The target is a hemerythrin domain-containing protein from Sphingomonas cavernae.

Target sequence: MGAASLRGISPGGEPASMSNLTILRAQHDELLRQAGILKGYIGLAAAPDTVELFRVRQSFANALIAHLAEEDWVLYPRLLKNNDPVIVDTAQAFVDEMGGLLDAFRSWSTRWTADSIRREWNEFCVETEGLLSALAIRIERENTQLYPLADRGDAIAA

Starting minibinder sequence: MEEEIIEEIYEITVKLRFKAWEIVSNSIKHDGDDHRPLFRLFIRIMERLERIGEEAEEEEMEEERE

This is the structural model for those sequences.
Amino acid sequence: MGAASLRGISPGGEPASMSNLTILRAQHDELLRQAGILKGYIGLAAAPDTVELFRVRQSFANALIAHLAEEDWVLYPRLLKNNDPVIVDTAQAFVDEMGGLLDAFRSWSTRWTADSIRREWNEFCVETEGLLSALAIRIERENTQLYPLADRGDAIAA
Amino acid sequence: MEEEIIEEIYEITVKLRFKAWEIVSNSIKHDGDDHRPLFRLFIRIMERLERIGEEAEEEEMEEERE
């Protein structure tokens, strides 16, 4: 019997609605942790070691894209079908905002190569700070507004 | 040298992540409620792309032992 991986999905699967928000909240904590690491790099006066910066960026990209995919493809479709219009309207607002966040992240990821970062370190830092601030704001709104409604909606919709 | 290879691998895996997102997202747009199989496939793809970066790092460590 092997040790369970923190990344593994339990055999037999828990009901997605019962564990989905616990997973999503944990993903929020991890995203904020990784954002903090990246924020530490962009506080430096000069570009740090390229390999280290790109490792942090890759880990952040993986975490962010996986999180947004779970929200966009699993959570939000379920919430948009709820009978409570407060839940539906709230979820729709978050859906409407997701395209902008993903577009900003995609632009950031493709614009900032090793060469362009070296040429324009300050601009990279400014854009990265804006992206991380937008992410933090969205996480706070999800934690305080959307996820509490989703918890109630899951209990009622059964 | 080694830094250039790792940077190129990062750039390729980032592009692949966005390509995978596009493919799955386009498949979902006309779908009903059950997105769980596509989400699981996407997560497996993301995990494999992360592993590619780890393998490049492991190969660099092996070269240093020579």

Every structure here, like every gain, loss or unchanged result, is computed rather than measured.

The first candidate changes the binder's E to F at position 3, W to M at 21, I to K at 28 and D to H at 33, and it scores level with the starting design, which remains the template for further edits. In a shifted pose, F3 removes a negative charge near target D49, and M21 keeps most of the tryptophan's hydrophobic neighbours, though not target W73. K28 trades that same ring for a salt bridge to target D72, while H33 loses the bridge to target K81. These effects may offset one another.

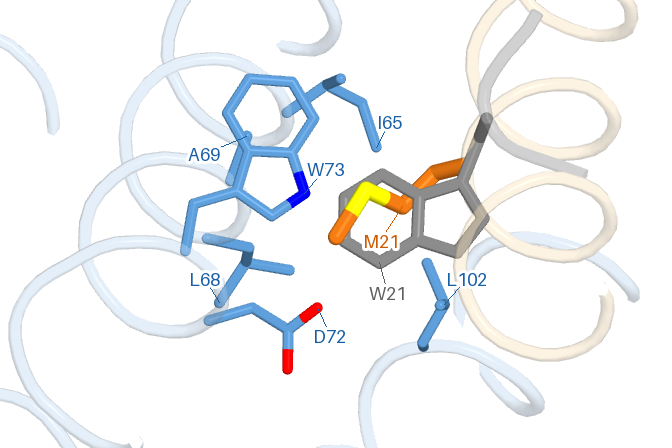
W to M at position 21 is shown near target I65, L68, W73 and L102, with the old side chain gray, the new one orange and target residues blue. The close-ups each come from a single predicted structure, whose polar contacts are dashed; the text follows the consensus of the predictions, so the two can differ.

With I to H at position 28, the modelled interface deteriorates. The isoleucine, on the binder's first helix, rests against target W73, whereas the candidate cannot be placed reliably on the target. Polarity alone is a doubtful explanation, since lysine is tolerated here alongside other edits.

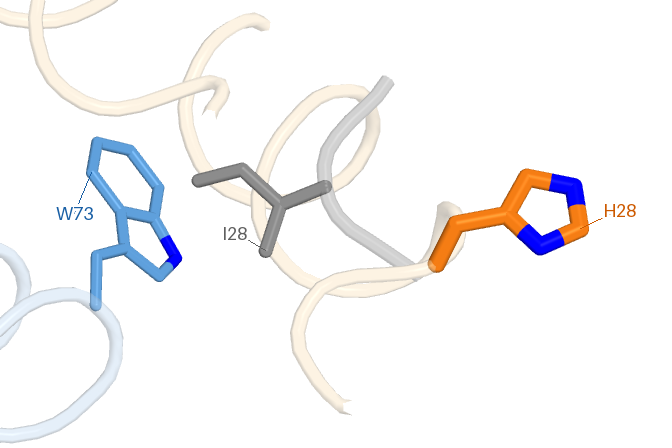
I to H at position 28 appears beside target W73, with the candidate laid onto the template's pose.

F to K at position 18 brings a predicted loss. The phenylalanine sits among target I65, F105, R106 and S109, and without it no dependable binding arrangement emerges. Lysine probably suits this site poorly, bringing a positive charge to hydrophobic side chains and an arginine.

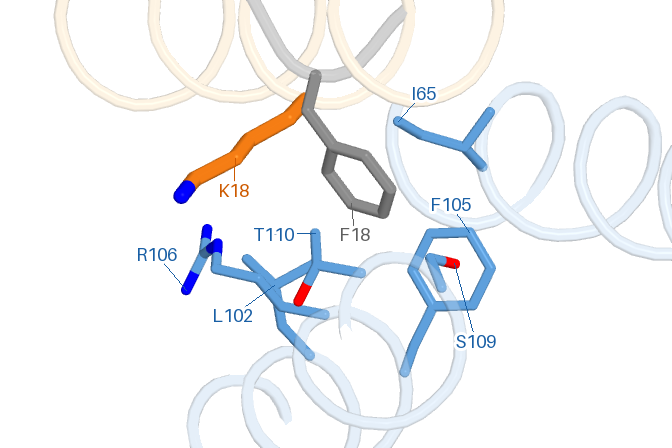
F to K at position 18 is drawn among target I65, F105, R106 and S109.

A candidate combining Y to L at position 10, E to D at 22, D to M at 33 and H to P at 35 scores below the template. Its placement is uncertain, so only the old contacts offer clues: binder Y10 lies against target F54, R57 and Q58, D33 pairs with target K81, and H35 touches target W73. Proline could also disturb the second helix, but no single edit can be blamed.

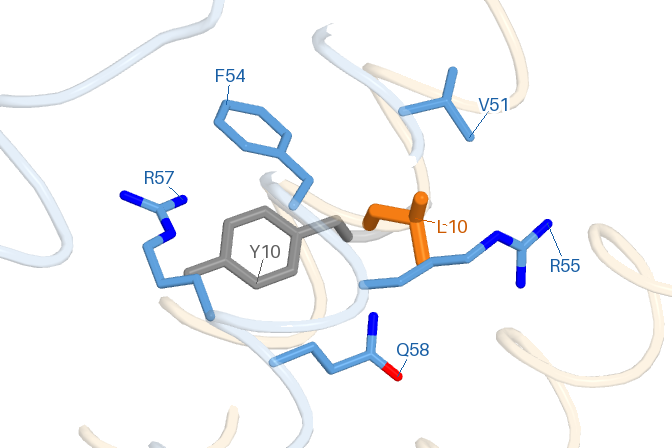
Y to L at position 10 is shown near target F54, R57 and Q58.

F to L at position 39 makes no appreciable difference, and the template keeps F39. From the second helix, leucine still reaches target A69, E70 and W73, though no longer V74. A smaller hydrophobic side chain apparently covers enough of this patch.

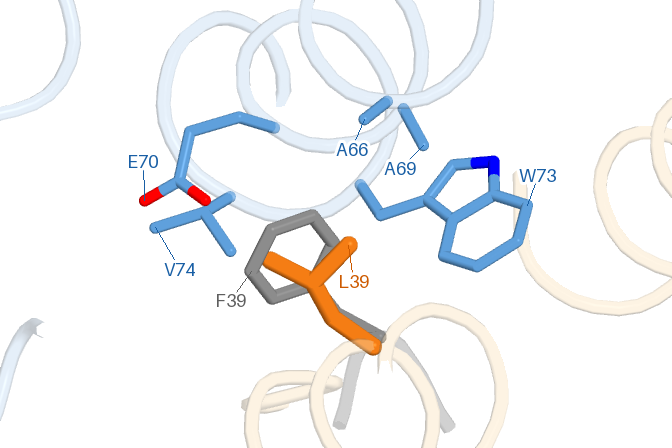
F to L at position 39 faces target A69, E70, W73 and V74.

The prediction is essentially unchanged by G to S at position 32, which is not retained. This loop glycine only grazes target K81, and serine finds no lasting partner. The salt bridge from binder E7 to target R118 disappears without evident cost.

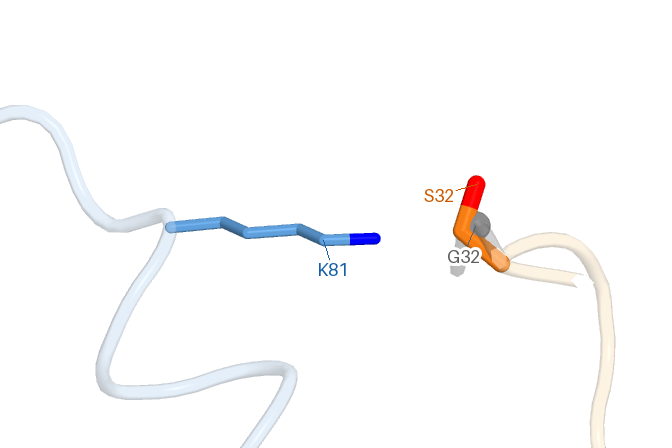
G to S at position 32 appears beside target K81.

R to Q at position 17 produces a large predicted gain. On the first helix, the arginine lies against target Q58 and I65; glutamine keeps the I65 contact and forms a hydrogen bond to target N62 as the binder shifts. A shorter, neutral amide seems to fit this boundary between polar and hydrophobic surface better than a long, charged side chain. This candidate becomes the template.

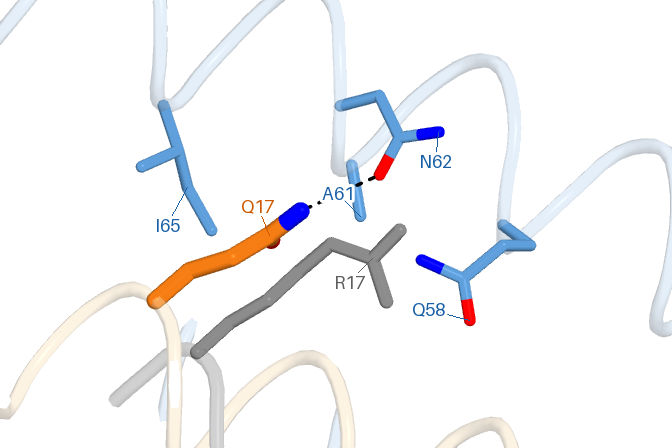
R to Q at position 17 is drawn with target Q58, A61, N62 and I65.

With M to S at position 1, the modelled interface improves, and the edit is carried forward. Neither residue holds a contact with the target. Elsewhere, binder E3 and E7 meet target V51, and binder V14 meets target Q58. Serine often caps the beginning of a helix, so an indirect effect is plausible, though unproven.

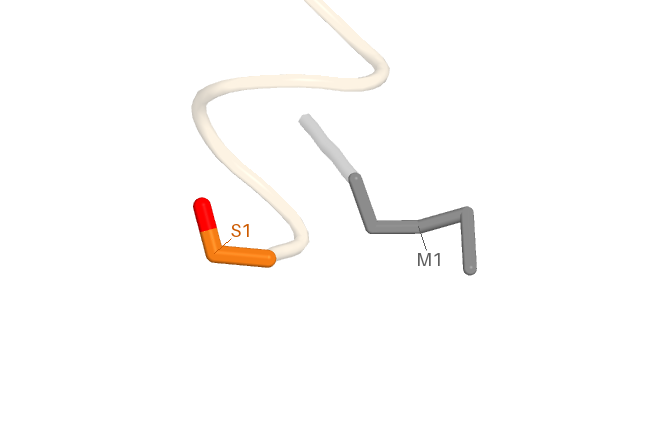
M to S at position 1 is shown with no target residue near enough to draw.

F to Y at position 18 scores below the template. Tyrosine retains the phenylalanine's partners and adds target L102, but binder V14 loses touch with target Q58 and A61. Together with the lysine result, this suggests a site that prefers a wholly nonpolar side chain, where even a hydroxyl is awkward to accommodate.

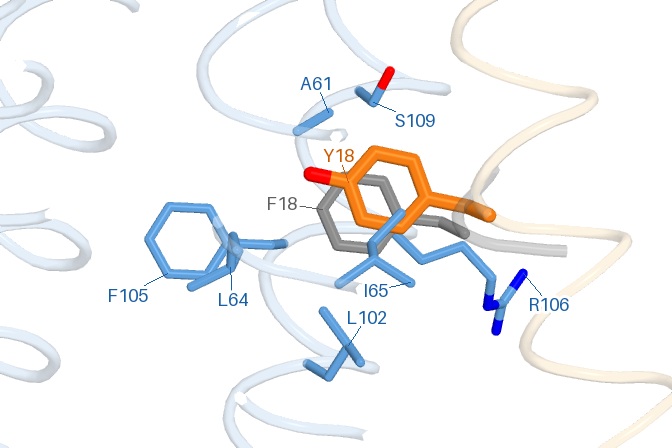
F to Y at position 18 sits among target I65, L102, F105 and R106.

S to E at position 25 gives a predicted gain and joins the template. Serine, on the first helix, only brushes target D72 and W73, while the longer glutamate forms a hydrogen bond to W73. Its reach and ability to accept a bond from the indole NH may explain the benefit. Binder W21 also exchanges its contact with target L68 for target D103 and R106.

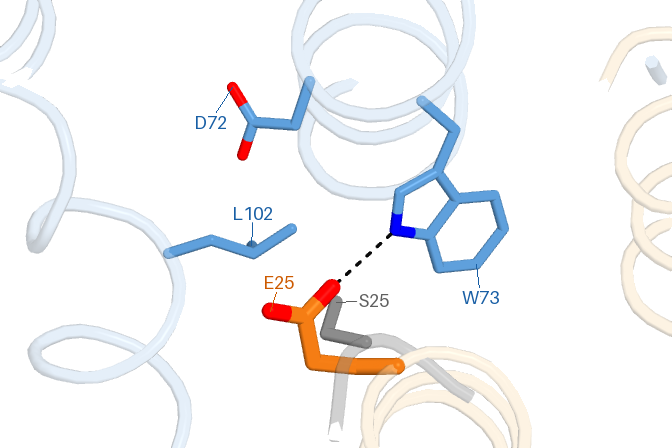
S to E at position 25 appears near target D72, W73 and L102.

The modelled interface deteriorates sharply with W to F at position 21. Tryptophan spans target I65, W73, L102, D103 and R106; phenylalanine gives up D103 and R106 for L68 and A69. The hydrogen bond from binder T13 to target Q58 and the salt bridge from binder D33 to target K81 also vanish. Because methionine is tolerated in an earlier combination, the loss may reflect these wider changes more than size alone.

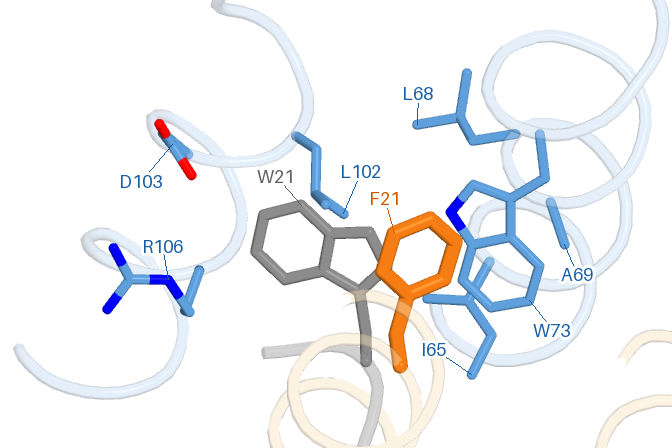
W to F at position 21 is drawn with target I65, W73, L102, D103 and R106.

V to L at position 14 leads to a predicted loss. Valine touches target Q58 and A61, whereas leucine reaches R57 and S109 instead. Binder Q17 also loses its packing against target N62, suggesting that the extra bulk disturbs a useful neighbour in this pose.

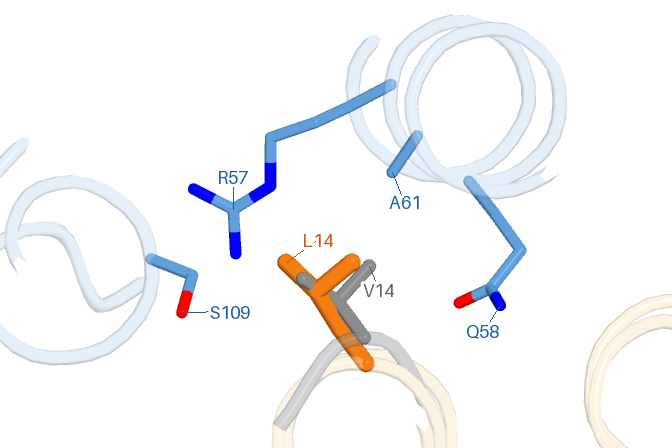
V to L at position 14 lies among target R57, Q58, A61 and S109.

The next candidate carries E to R at position 3, I to T at 6, Y to F at 10 and D to E at 33, and it scores far below the template. R3 replaces a likely repulsion from target D49 with a salt bridge, T6 still touches target V51, and F10 keeps most of the tyrosine's partners. However, the binder moves, E33 misses target K81, and T13 loses its hydrogen bond to target Q58. An attractive new charge pair does not guarantee a better interface overall.

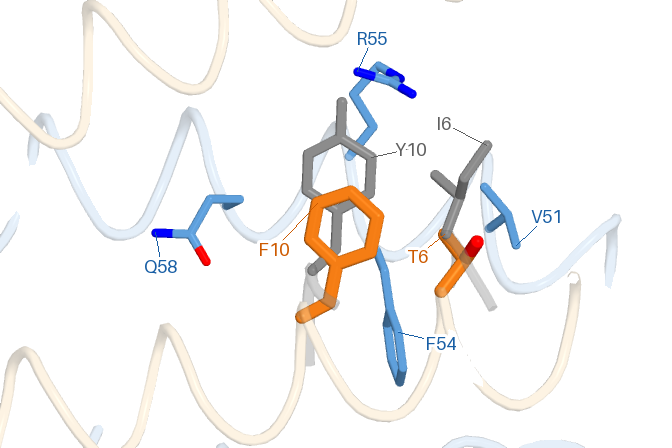
Y to F at position 10 and I to T at position 6 appear with target V51, F54, R55 and Q58.

Together, E to Y at position 7, Y to H at 10, E to F at 22 and R to F at 36 yield a predicted loss. Y7 spreads over target T50, V51, F54 and A114 but cannot keep the salt bridge to target R118. H10 hydrogen-bonds to target Q58 as binder T13 ceases to, F22 adds target L102, and F36 stays against target V74. The contacts do not reveal which edit is responsible.

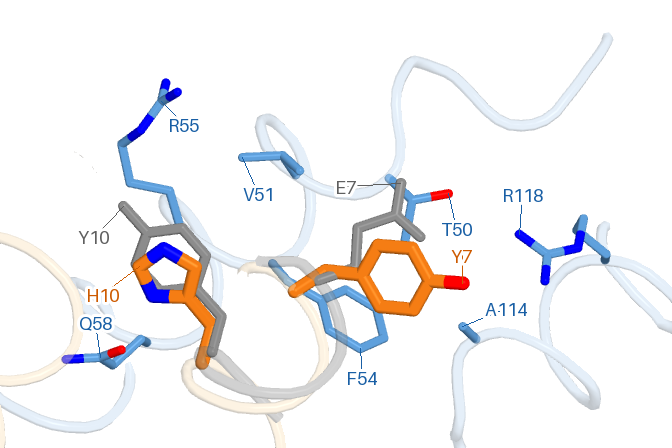
E to Y at position 7 and Y to H at position 10 are shown near target V51, F54, Q58 and R118.

After T to R at position 13, the modelled interface deteriorates. Threonine's hydrogen bond to target Q58 gives way to simple contact, and the binder repositions. The long, positive arginine may be ill suited to a stretch of target helix that already carries R55 and R57.

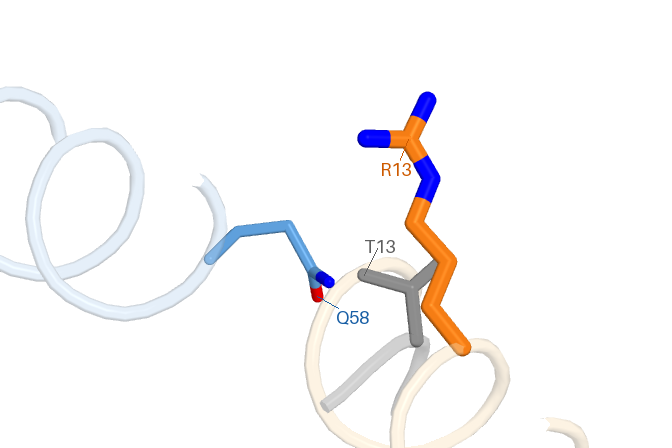
T to R at position 13 is drawn beside target Q58.

K to Q at position 15 scores on a par with the template and is not adopted. Both side chains merely skim target S109 and T113, consistent with a peripheral position where charge matters little.

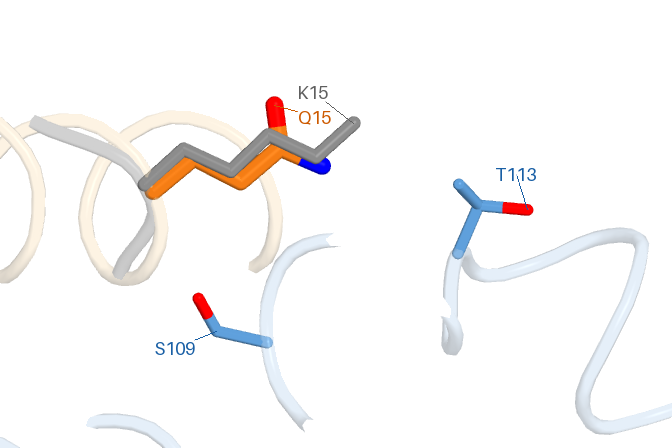
K to Q at position 15 appears near target S109 and T113.

A candidate with E to L at position 2, E to F at 11, E to D at 22 and R to E at 36 scores above the template and replaces it. The pose shifts, and L2 meets target V51 where glutamate has no regular partner. F11 gives up a hydrogen bond to the backbone of target A114 but nestles among target F54, T110, W112 and T113. D22 turns a contact with target R106 into a salt bridge, while E36 leaves target V74 and only grazes G12. Added hydrophobic burial and charge pairing may both help, though their contributions cannot be separated.

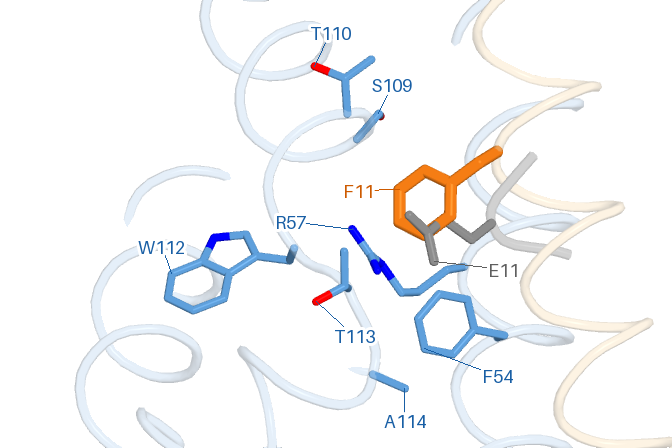
E to F at position 11 is shown among target F54, T110, W112, T113 and A114.

On this template, V to L at position 14 leaves the prediction about the same, and valine stays. Valine now makes only glancing contact with target Q58, A61 and S109, while leucine settles against target F105 and S109. The shifted pose may offer room that the earlier one lacks, which shows how an edit's effect can depend on its background.

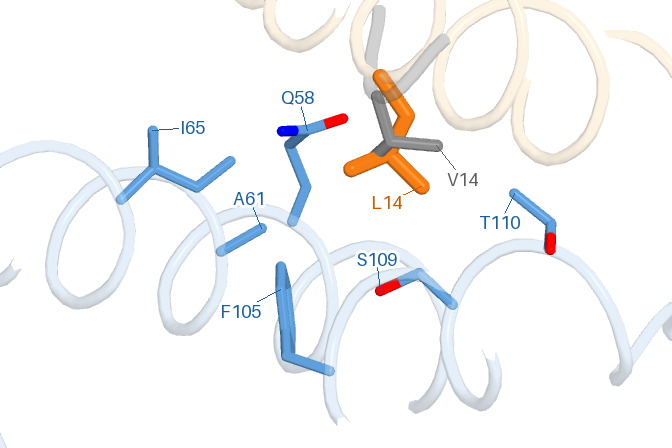
V to L at position 14 is drawn with target Q58, A61, F105 and S109.

M to W at position 46 causes a large predicted loss. From the second helix, methionine fits against target L6, N62, I65 and A66; tryptophan retains only N62 and I65. A broad, rigid ring probably cannot follow the surface that the slender, flexible chain occupies.

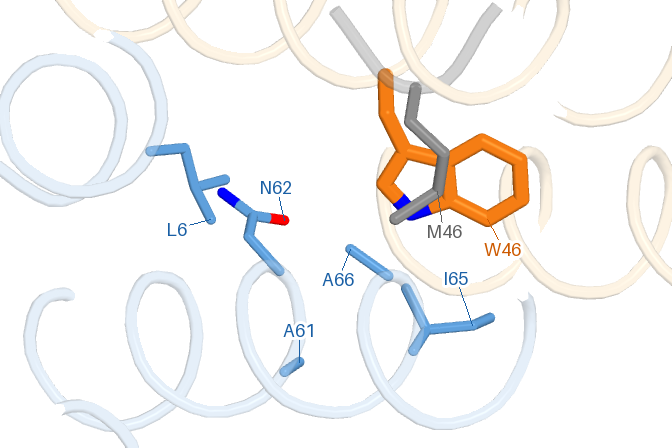
M to W at position 46 appears with target L6, N62, I65 and A66.

The best design overall scores far above the start. It carries M to S at position 1, E to L at 2, E to F at 11, R to Q at 17, E to D at 22, S to E at 25 and R to E at 36.

Final sequence: SLEEIIEEIYFITVKLQFKAWDIVENSIKHDGDDHEPLFRLFIRIMERLERIGEEAEEEEMEEERE

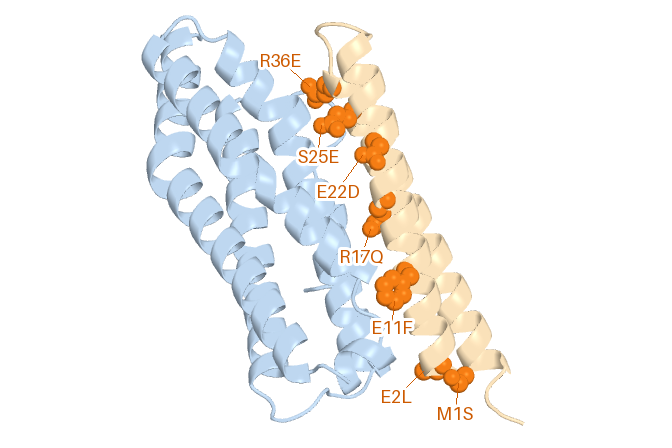
The whole final complex shows the target in pale blue and the binder in pale orange, with side chains that differ from the start as orange spheres.

Against this target, the predictions favor a hydrophobic face built from both binder helices. At its centre, they favor phenylalanine at position 18 against target I65 and F105, tryptophan at 21 among target I65, W73 and L102, and flexible methionine at 46 beside target L6 and A66. Binder V24, I28, F39 and F42 gather around target W73, with leucine an acceptable alternative at 39. Toward one end, binder L2 and I6 cover target V51, and binder Y10 and F11 meet target F54, although these positions are tested only in combinations.

Among polar residues, the clearest preference is for neutral glutamine at 17, bonded to target N62. Threonine at 13 suits target Q58, and aspartate at 22 pairs with target R106. Serine at 1 and glutamate at 25 each bring a predicted gain, though neither has a steady target contact in the final model.

The predictions argue against charge or a hydroxyl at 18, arginine at 13 or 17, phenylalanine at 21, histidine at 28 and tryptophan at 46. Extra bulk at 14 is neutral at best, and every combination that replaces binder Y10 scores below its template, so keeping that tyrosine is the cautious choice.